# Fitting an antibody to a charged surface of DnaA

How does an antibody grip a surface where positive and negative charges sit side by side? That is the problem posed by our target, the chromosomal replication initiator protein DnaA from Pseudomonadota. A loop of mixed acidic and basic residues runs into a helix bearing both carboxylates and nonpolar groups, so a charge that suits one residue may repel its neighbor.

The structures and outcomes we will consider all come from computation, and none has been checked by experiment.

Here is the target: MAKSVVSIASEIDGFMKKETMTVWTLPWSQLYVVADRERIKEAFQNDLRSALKAQALEITYGTNAVTIHRDSIFQPREWKP

And here is the starting antibody Fv: VH: QVQLQESGPGLVKPSETLSLTCTVSGFSMKFYELHWVRQAPGKGLEWLGVIRPLDTTYYNTPFTSRLTISVDTSKNQFSLKLSSVTAADTAVYYCARESQETLDHWGQGTLVTVSS VL: EIVLTQSPDFQSVTPKEKVTITCRASQSVEIFVHWYQQKPDQSPKLLIKHASKLMSGIPSRFSGSGSGTDFTLTINSLEAEDAATYYCQQDLTDLLTFGQGTKLEIK

Modelled complex:
Amino acid sequence: MAKSVVSIASEIDGFMKKETMTVWTLPWSQLYVVADRERIKEAFQNDLRSALKAQALEITYGTNAVTIHRDSIFQPREWKP
Amino acid sequence: QVQLQESGPGLVKPSETLSLTCTVSGFSMKFYELHWVRQAPGKGLEWLGVIRPLDTTYYNTPFTSRLTISVDTSKNQFSLKLSSVTAADTAVYYCARESQETLDHWGQGTLVTVSS
Amino acid sequence: EIVLTQSPDFQSVTPKEKVTITCRASQSVEIFVHWYQQKPDQSPKLLIKHASKLMSGIPSRFSGSGSGTDFTLTINSLEAEDAATYYCQQDLTDLLTFGQGTKLEIK
Repeated sequence: MAKSVVSIASEIDGFMKKETMTVWTLPWSQLYVVADRERIKEAFQNDLRSALKAQALEITYGTNAVTIHRDSIFQPREWKP
Repeated sequence: QVQLQESGPGLVKPSETLSLTCTVSGFSMKFYELHWVRQAPGKGLEWLGVIRPLDTTYYNTPFTSRLTISVDTSKNQFSLKLSSVTAADTAVYYCARESQETLDHWGQGTLVTVSS
Repeated sequence: EIVLTQSPDFQSVTPKEKVTITCRASQSVEIFVHWYQQKPDQSPKLLIKHASKLMSGIPSRFSGSGSGTDFTLTINSLEAEDAATYYCQQDLTDLLTFGQGTKLEIK
């Protein structure tokens, strides 16, 4: 059965909760495994970002690695030179 | 079994909007990308665009200003609207499902003629 | 836009002969070319994905090869039922394009 981006985002959220992670940096190879895809094109990246935002998660697609974090639990700090 | 079926008017007047519906069965639309492809009589296949599970759309460049693809999950349908049509839009229109990164199932096609 | 140019546009072929159809991309598309068969008055049917992977249920006389810009569909020992138009298609990016088609007829 094909995985929806909503299901993938839910699996990511569950994994991060299970491992008590608020930030998860993963290699691209692991993203392919989680998504069950041979390719991760721009349209899929945008869809996954949207589905993760519904879980209060943010994703950054770096050249070397991918980072997913819980934005809603971080308390911003002011700049103090 | 996976099935897709196009439906809509076979004749559309120039400058009006061409509107088609694809009815699907045998799969859940929320898991698959859904495409429209057309073929002018005696010509080749032309990709028009896709709607993805979160209702995001991508359109072939010449159609970005005229094309709208939408989905109605409650009816197992997705639709094509192409505005401001001319005779150049006369074609057989196919809906197709993307699975495993290719267009693996196609509807039978429906001819739309743009004529005064 | 990635343009796919097929050769030949048309070919009349004797049964049991080997047929080769080419597809050339205007820029590298890696291995992301797919081949479709369309018989008269029918919808297209996927034959080969990712340059060389034969789809389930497709006869083994069909094969594909290539990478980068040059791709080939081969029909080894043509059957009468293979009379059709063949299209290559690329999806390197989210914008798909098709070749113009190659029509095969039986002599």

The prefixes H: and L: mark the antibody's heavy and light chains, each numbered sequentially, and unprefixed residues belong to DnaA. We compare each variant with the template, meaning the best design so far.

## Variant 1

We begin with L:Asp91 to Gln, which is computed to be strongly unfavorable. In the template, this CDR-L3 aspartate forms salt bridges with Arg39 and Lys41, and its backbone hydrogen-bonds to both. The variant cannot be placed reliably on DnaA. Glutamine is longer and neutral, so lost charge pairing is a plausible cause.

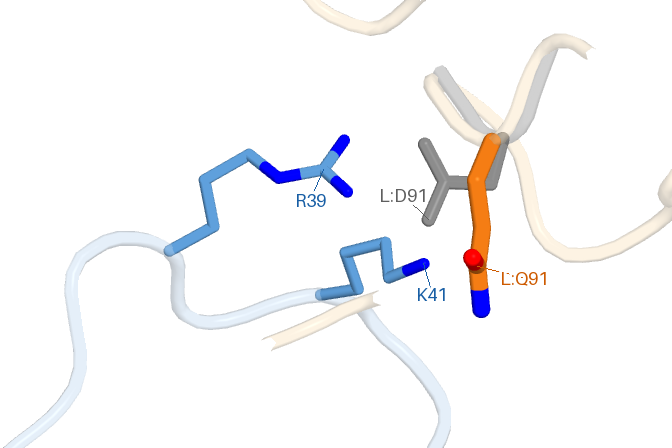
L:Asp91 to Gln is overlaid on the template pose near Arg39 and Lys41, with the old side chain gray, the new one orange and target residues blue. Here and below, any dashes link polar atoms that lie close in one sampled model; only those that persist from model to model count as bonds in the text.

## Variant 2

Together, H:Arg52 to Tyr and H:Gln100 to Asp are computed to be favorable. The CDR-H2 arginine pairs with Asp47 and touches Ala43, but it also lies near the positive Arg37. Tyrosine gives up the salt bridge and rests against Ala43, Phe44 and Asp47. Nearby, H:Leu54 gains contact with Ser50 and Ala51, and its backbone hydrogen-bonds to Asp47.

Position H:100, in CDR-H3, has no lasting contact before or after. That points toward better packing and less repulsion at H:52, although neither substitution is tested alone. Both enter the template.

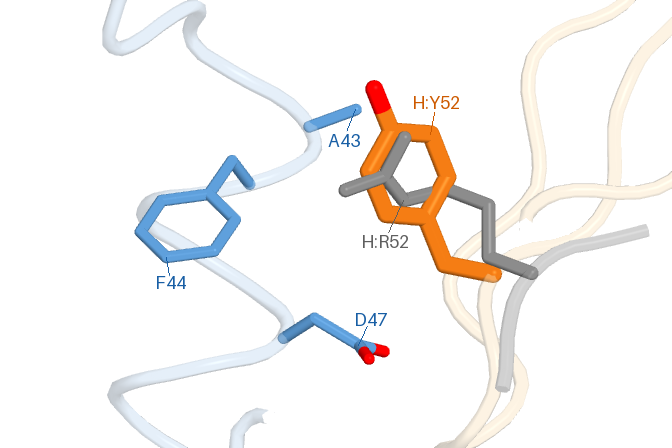
H:Arg52 to Tyr is shown beside Ala43, Phe44 and Asp47.

## Variant 3

Next come H:Tyr58 to His and L:Asp94 to Gln, a pair computed to be highly unfavorable. The CDR-H2 tyrosine hydrogen-bonds to Glu42 and lies against it and Ala43. The CDR-L3 aspartate touches Lys41 and Ala43 and hydrogen-bonds to the backbone of Glu42 and Ala43. Both substitutions thus affect the start of the same helix, and with no dependable structure for the variant, we cannot divide the blame.

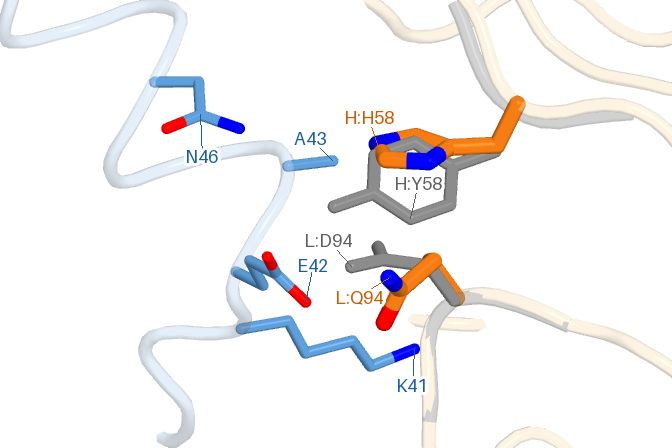
L:Asp94 to Gln and H:Tyr58 to His are laid onto the template pose near Lys41, Glu42, Ala43 and Asn46.

## Variant 4

On its own, L:Asp94 to Val is computed to be strongly unfavorable. No trustworthy binding arrangement emerges, but the old contacts suggest why. Backbone NH groups at the start of a helix are good partners for a carboxylate, and valine's side chain cannot accept hydrogen bonds from Glu42 or Ala43. We keep the aspartate.

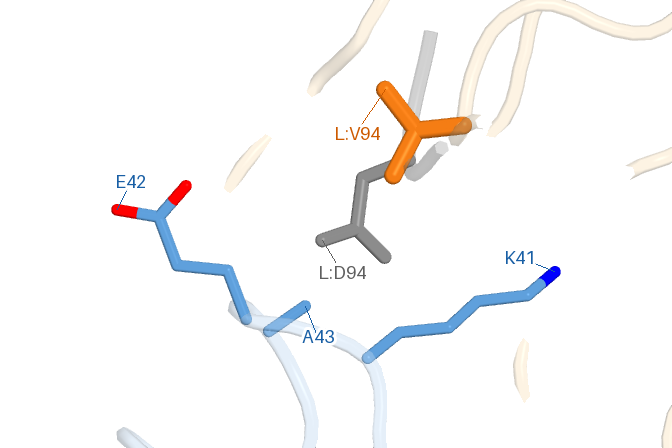
L:Asp94 to Val appears with Lys41, Glu42 and Ala43.

## Variant 5

Combining H:Tyr52 to Ile, L:Phe32 to Asp and L:Asp94 to Trp is computed to be very unfavorable. These substitutions remove the ring against the helix, the CDR-L1 ring against Arg39, and the carboxylate that meets the target backbone. The resulting pose is uncertain. Losing L:Asp94 might be enough, given variant 4, but the others may contribute.

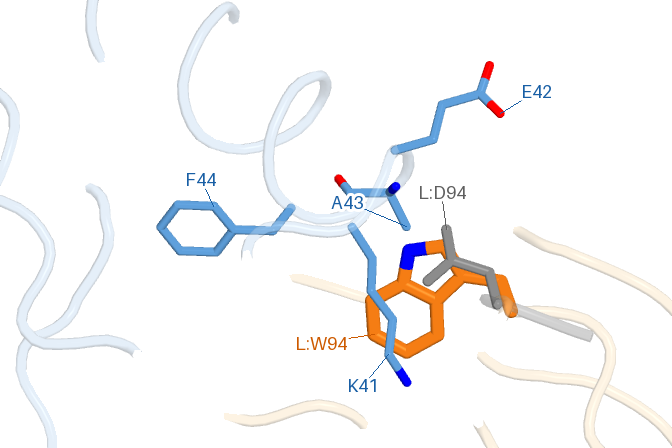
L:Asp94 to Trp is overlaid on the template pose beside Lys41, Glu42, Ala43 and Phe44.

## Variant 6

Now take H:Leu54 to Ile with L:Asp94 to Ser. The result is computed to be unfavorable by a wide margin. The template's leucine nestles among Val5, Val6, Asp47, Ser50 and Ala51, whereas the variant finds no convincing placement. Isoleucine branches closer to the backbone and may fit poorly, while serine may be too short and weak an acceptor to replace aspartate.

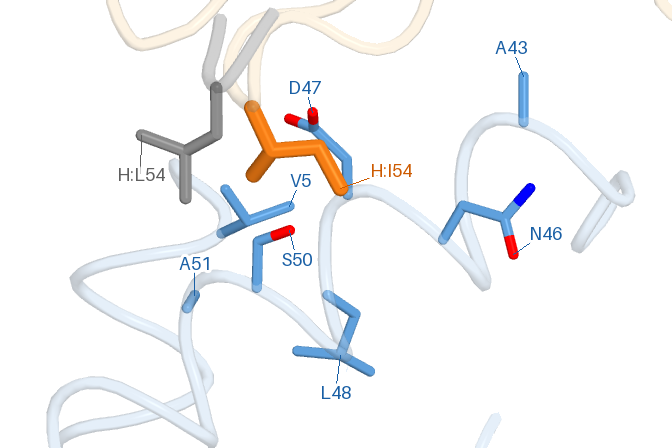
H:Leu54 to Ile is laid onto the template pose among residues including Val5, Asp47, Ser50 and Ala51.

## Variant 7

L:Phe32 to Tyr is computed to be favorable. Either ring lies against Arg39, as aromatic faces often do with arginine. The added hydroxyl makes no identified hydrogen bond to DnaA, so the contacts do not explain the gain. Tyrosine goes into the template.

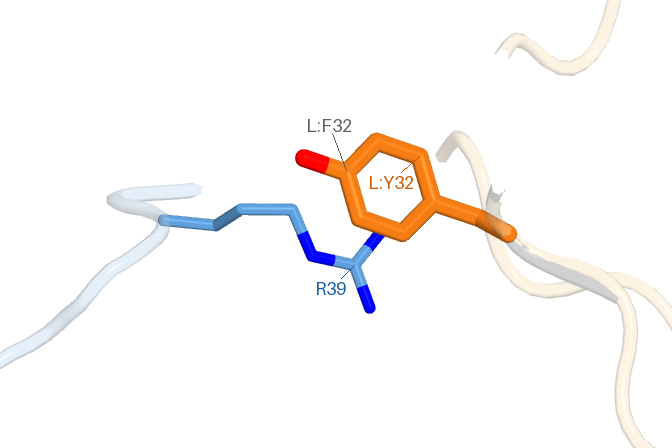
L:Phe32 to Tyr is shown next to Arg39.

## Variant 8

Here we have H:Phe31 to Glu, L:Tyr32 to Phe and L:Leu92 to Asp, and the set is computed to be favorable. In CDR-L3, leucine only grazes Arg39 and Lys41, whereas aspartate forms a salt bridge with Arg39 and hydrogen-bonds to it through its own backbone. The restored L:Phe32 touches Glu38 as well as Arg39, and H:31, in CDR-H1, stays against Ser4.

Elsewhere, H:Pro53 meets Val5, and H:Glu101 gains contact with Arg37 and a hydrogen bond to the Glu38 backbone. H:Leu54 loses Val6, and H:Tyr58 loses Glu42. The new salt bridge is an appealing explanation, but its effect is not isolated. All three substitutions carry forward.

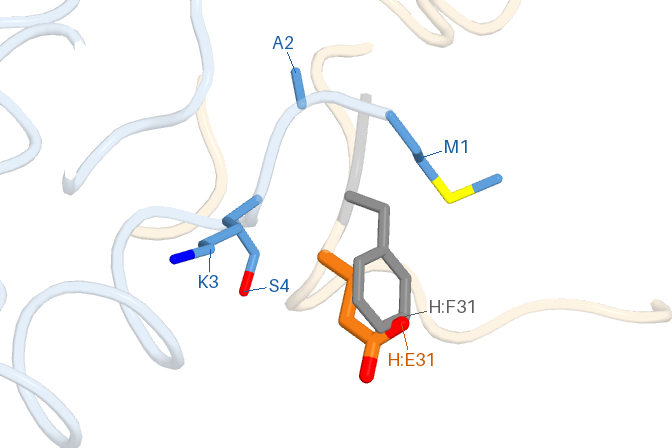
H:Phe31 to Glu appears beside Met1, Ala2, Lys3 and Ser4.

## Variant 9

A variant carrying H:Tyr52 to Ile, H:Asp100 to Ala and L:Asp91 to Gln is computed to be strongly unfavorable. In the current template, H:Tyr52 covers Ala43, Phe44 and Asp47, H:Asp100 now hydrogen-bonds to the Ala2 backbone, and L:Asp91 only brushes Arg39 and Lys41. The variant has no reliable modelled complex. Losing the ring, the hydrogen bond or the negative charge could each matter.

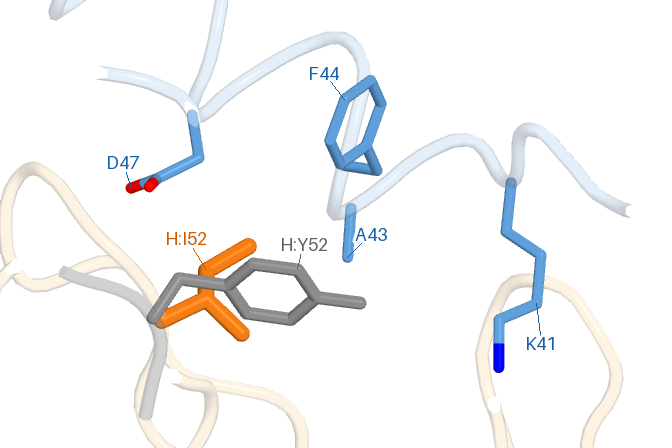
H:Tyr52 to Ile is overlaid on the template pose near Lys41, Ala43, Phe44 and Asp47.

## Variant 10

With H:Glu31 to Val and L:Asp92 to Glu, the change is computed to be unfavorable. Valine keeps Ser4 and adds Ala2, but L:Glu92 loses the salt bridge and hydrogen bond to Arg39. Among other shifts, H:Tyr58 regains its bond to Glu42 while H:Pro53 leaves Val5. Since the charge at L:92 is preserved, side-chain length may matter there, though valine could share responsibility.

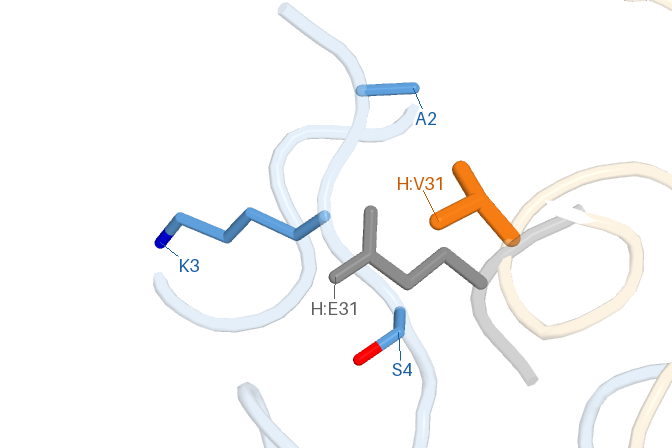
H:Glu31 to Val is shown with Ala2, Lys3 and Ser4.

## Variant 11

Pairing H:Leu54 to Asp with L:Asp92 to Gln is computed to be highly unfavorable. We have no dependable pose, so we reason from the template. Aspartate would replace leucine's packing against Val5, Ser50 and Ala51 with a negative charge close to Asp47. Glutamine, meanwhile, cannot maintain the salt bridge to Arg39.

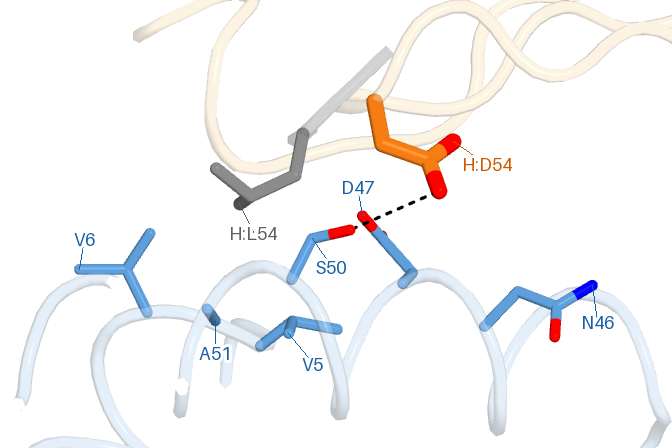
H:Leu54 to Asp appears among Val5, Val6, Asn46, Asp47, Ser50 and Ala51.

## Variant 12

L:Asp91 to Ser and L:Leu96 to Gln, both in CDR-L3, are computed to be unfavorable together. Where aspartate makes only marginal contact, serine's backbone hydrogen-bonds to Lys41, and L:96 skims that lysine before and after. L:Lys53 gains a salt bridge with Glu38. H:Glu101 gains packing against Arg39 but loses Arg37 and its bond to the Glu38 backbone. Apparently the new interactions do not repay the losses.

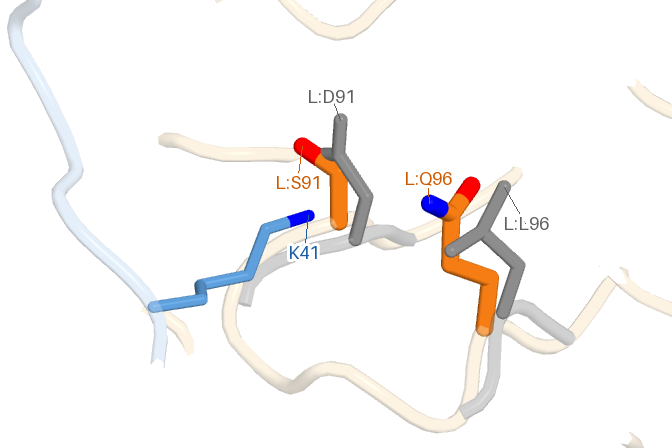
L:Asp91 to Ser and L:Leu96 to Gln are shown around Lys41.

## Variant 13

Consider L:Asp92 to Leu with L:Leu95 to Pro, which is computed to be very unfavorable. Leucine at L:92 gives up the bonds to Arg39, although H:Glu101 engages that arginine more. Neither residue at L:95 holds a steady target contact, yet neighboring L:Asp94 loses its hydrogen bonds to the Glu42 and Ala43 backbone. Earlier templates keep those bonds with L:Leu92, so we may suspect that proline reshapes the loop.

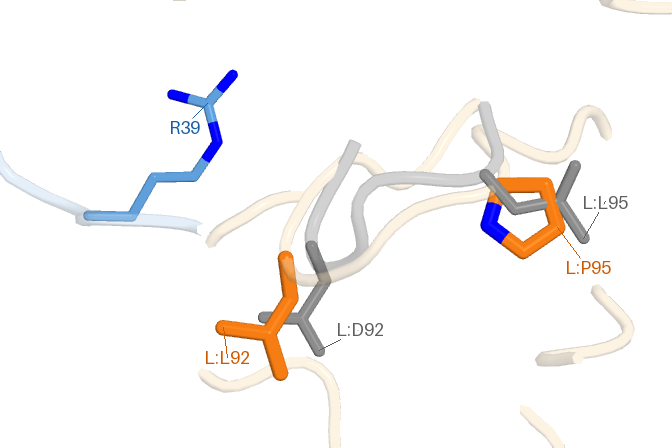
L:Asp92 to Leu and L:Leu95 to Pro appear with Arg39.

## Variant 14

For H:Pro53 to Asn, L:Thr93 to Gln and L:Asp94 to Glu, the combined effect is computed to be strongly unfavorable. In the template, proline touches Val5, threonine lightly meets Lys41, and aspartate holds the target backbone. The variant's placement is unresolved. Glutamate keeps the charge but may overshoot those backbone groups, and the other substitutions could alter their loops.

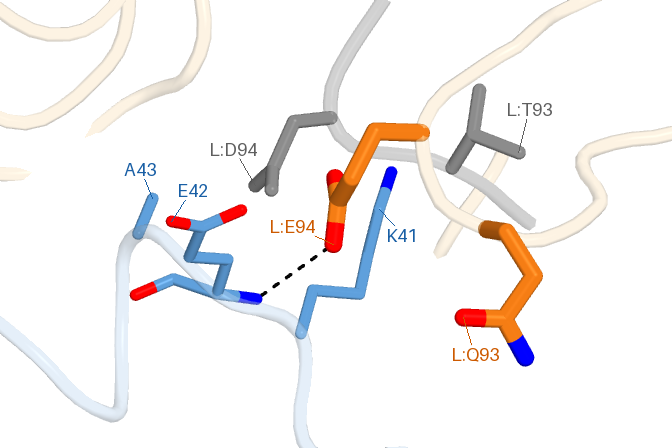
L:Asp94 to Glu and L:Thr93 to Gln are shown near Lys41, Glu42 and Ala43.

## Variant 15

The single substitution L:Thr93 to Ile is computed to be unfavorable, and by a large margin. Threonine makes only glancing contact with Lys41, yet isoleucine leaves no credible pose. Direct contacts do not account for this. Perhaps the smaller, polar threonine helps position the aspartates on either side.

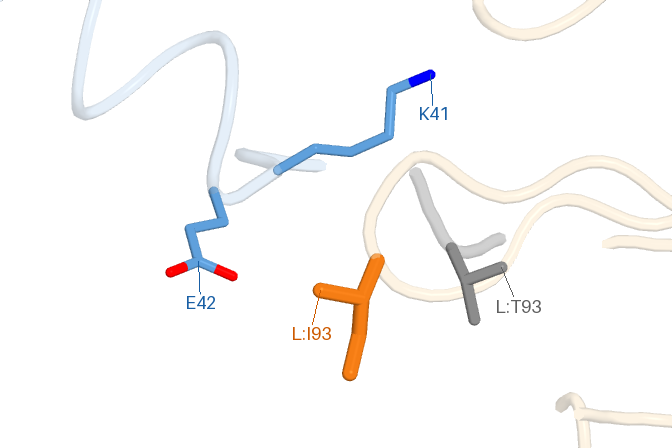
L:Thr93 to Ile appears beside Lys41 and Glu42.

## What this surface asks of a binder

The best design overall is variant 8: VH: QVQLQESGPGLVKPSETLSLTCTVSGFSMKEYELHWVRQAPGKGLEWLGVIYPLDTTYYNTPFTSRLTISVDTSKNQFSLKLSSVTAADTAVYYCARESDETLDHWGQGTLVTVSS VL: EIVLTQSPDFQSVTPKEKVTITCRASQSVEIFVHWYQQKPDQSPKLLIKHASKLMSGIPSRFSGSGSGTDFTLTINSLEAEDAATYYCQQDDTDLLTFGQGTKLEIK

It differs from the start by H:Phe31 to Glu, H:Arg52 to Tyr, H:Gln100 to Asp and L:Leu92 to Asp. It is computed to be far more favorable than the start, and its interface is predicted with confidence.

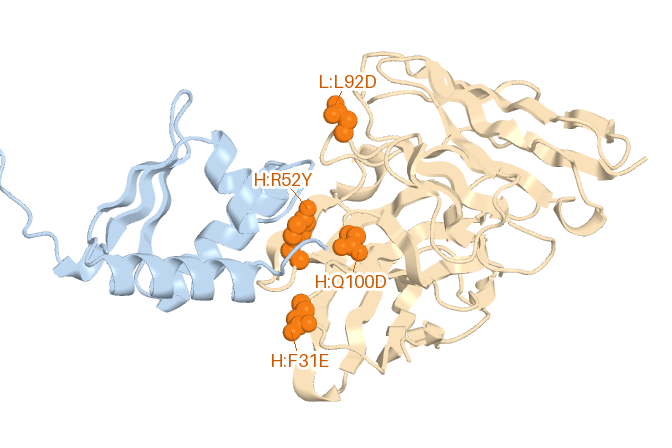
The whole final complex shows DnaA in pale blue and the antibody in pale orange, with side chains that differ from the start as orange spheres.

So what do the predictions favor? In CDR-L3, they favor short, well-placed carboxylates: L:Asp92 for Arg39, and L:Asp94 for the backbone of Glu42 and Ala43, despite the nearby charge of Glu42. They also favor keeping L:Asp91 and L:Thr93, even though both make little direct contact in the final model. Single substitutions support the choices at L:91, L:93 and L:94, while the case for L:92 rests on combinations.

Along the helix, the favored designs have an aromatic H:Tyr52 and a nonpolar H:Leu54, again judged from combinations, with H:Pro53 against Val5. Beside Arg39 they have a ring at L:32, where tyrosine beats phenylalanine in the only direct comparison. The modelled interface also includes H:Glu33 paired with Arg37, H:Thr56 bonded to Asp47, H:Glu101 on the backbone of Glu38 and Arg39, and L:His50 against Glu38, none of which is varied here.

The predictions caution against lengthening or neutralizing the CDR-L3 aspartates, putting proline at L:95, or placing charge at H:52 or H:54. On this mixed surface, they favor charges that reach a specific partner, with uncharged packing along the helix.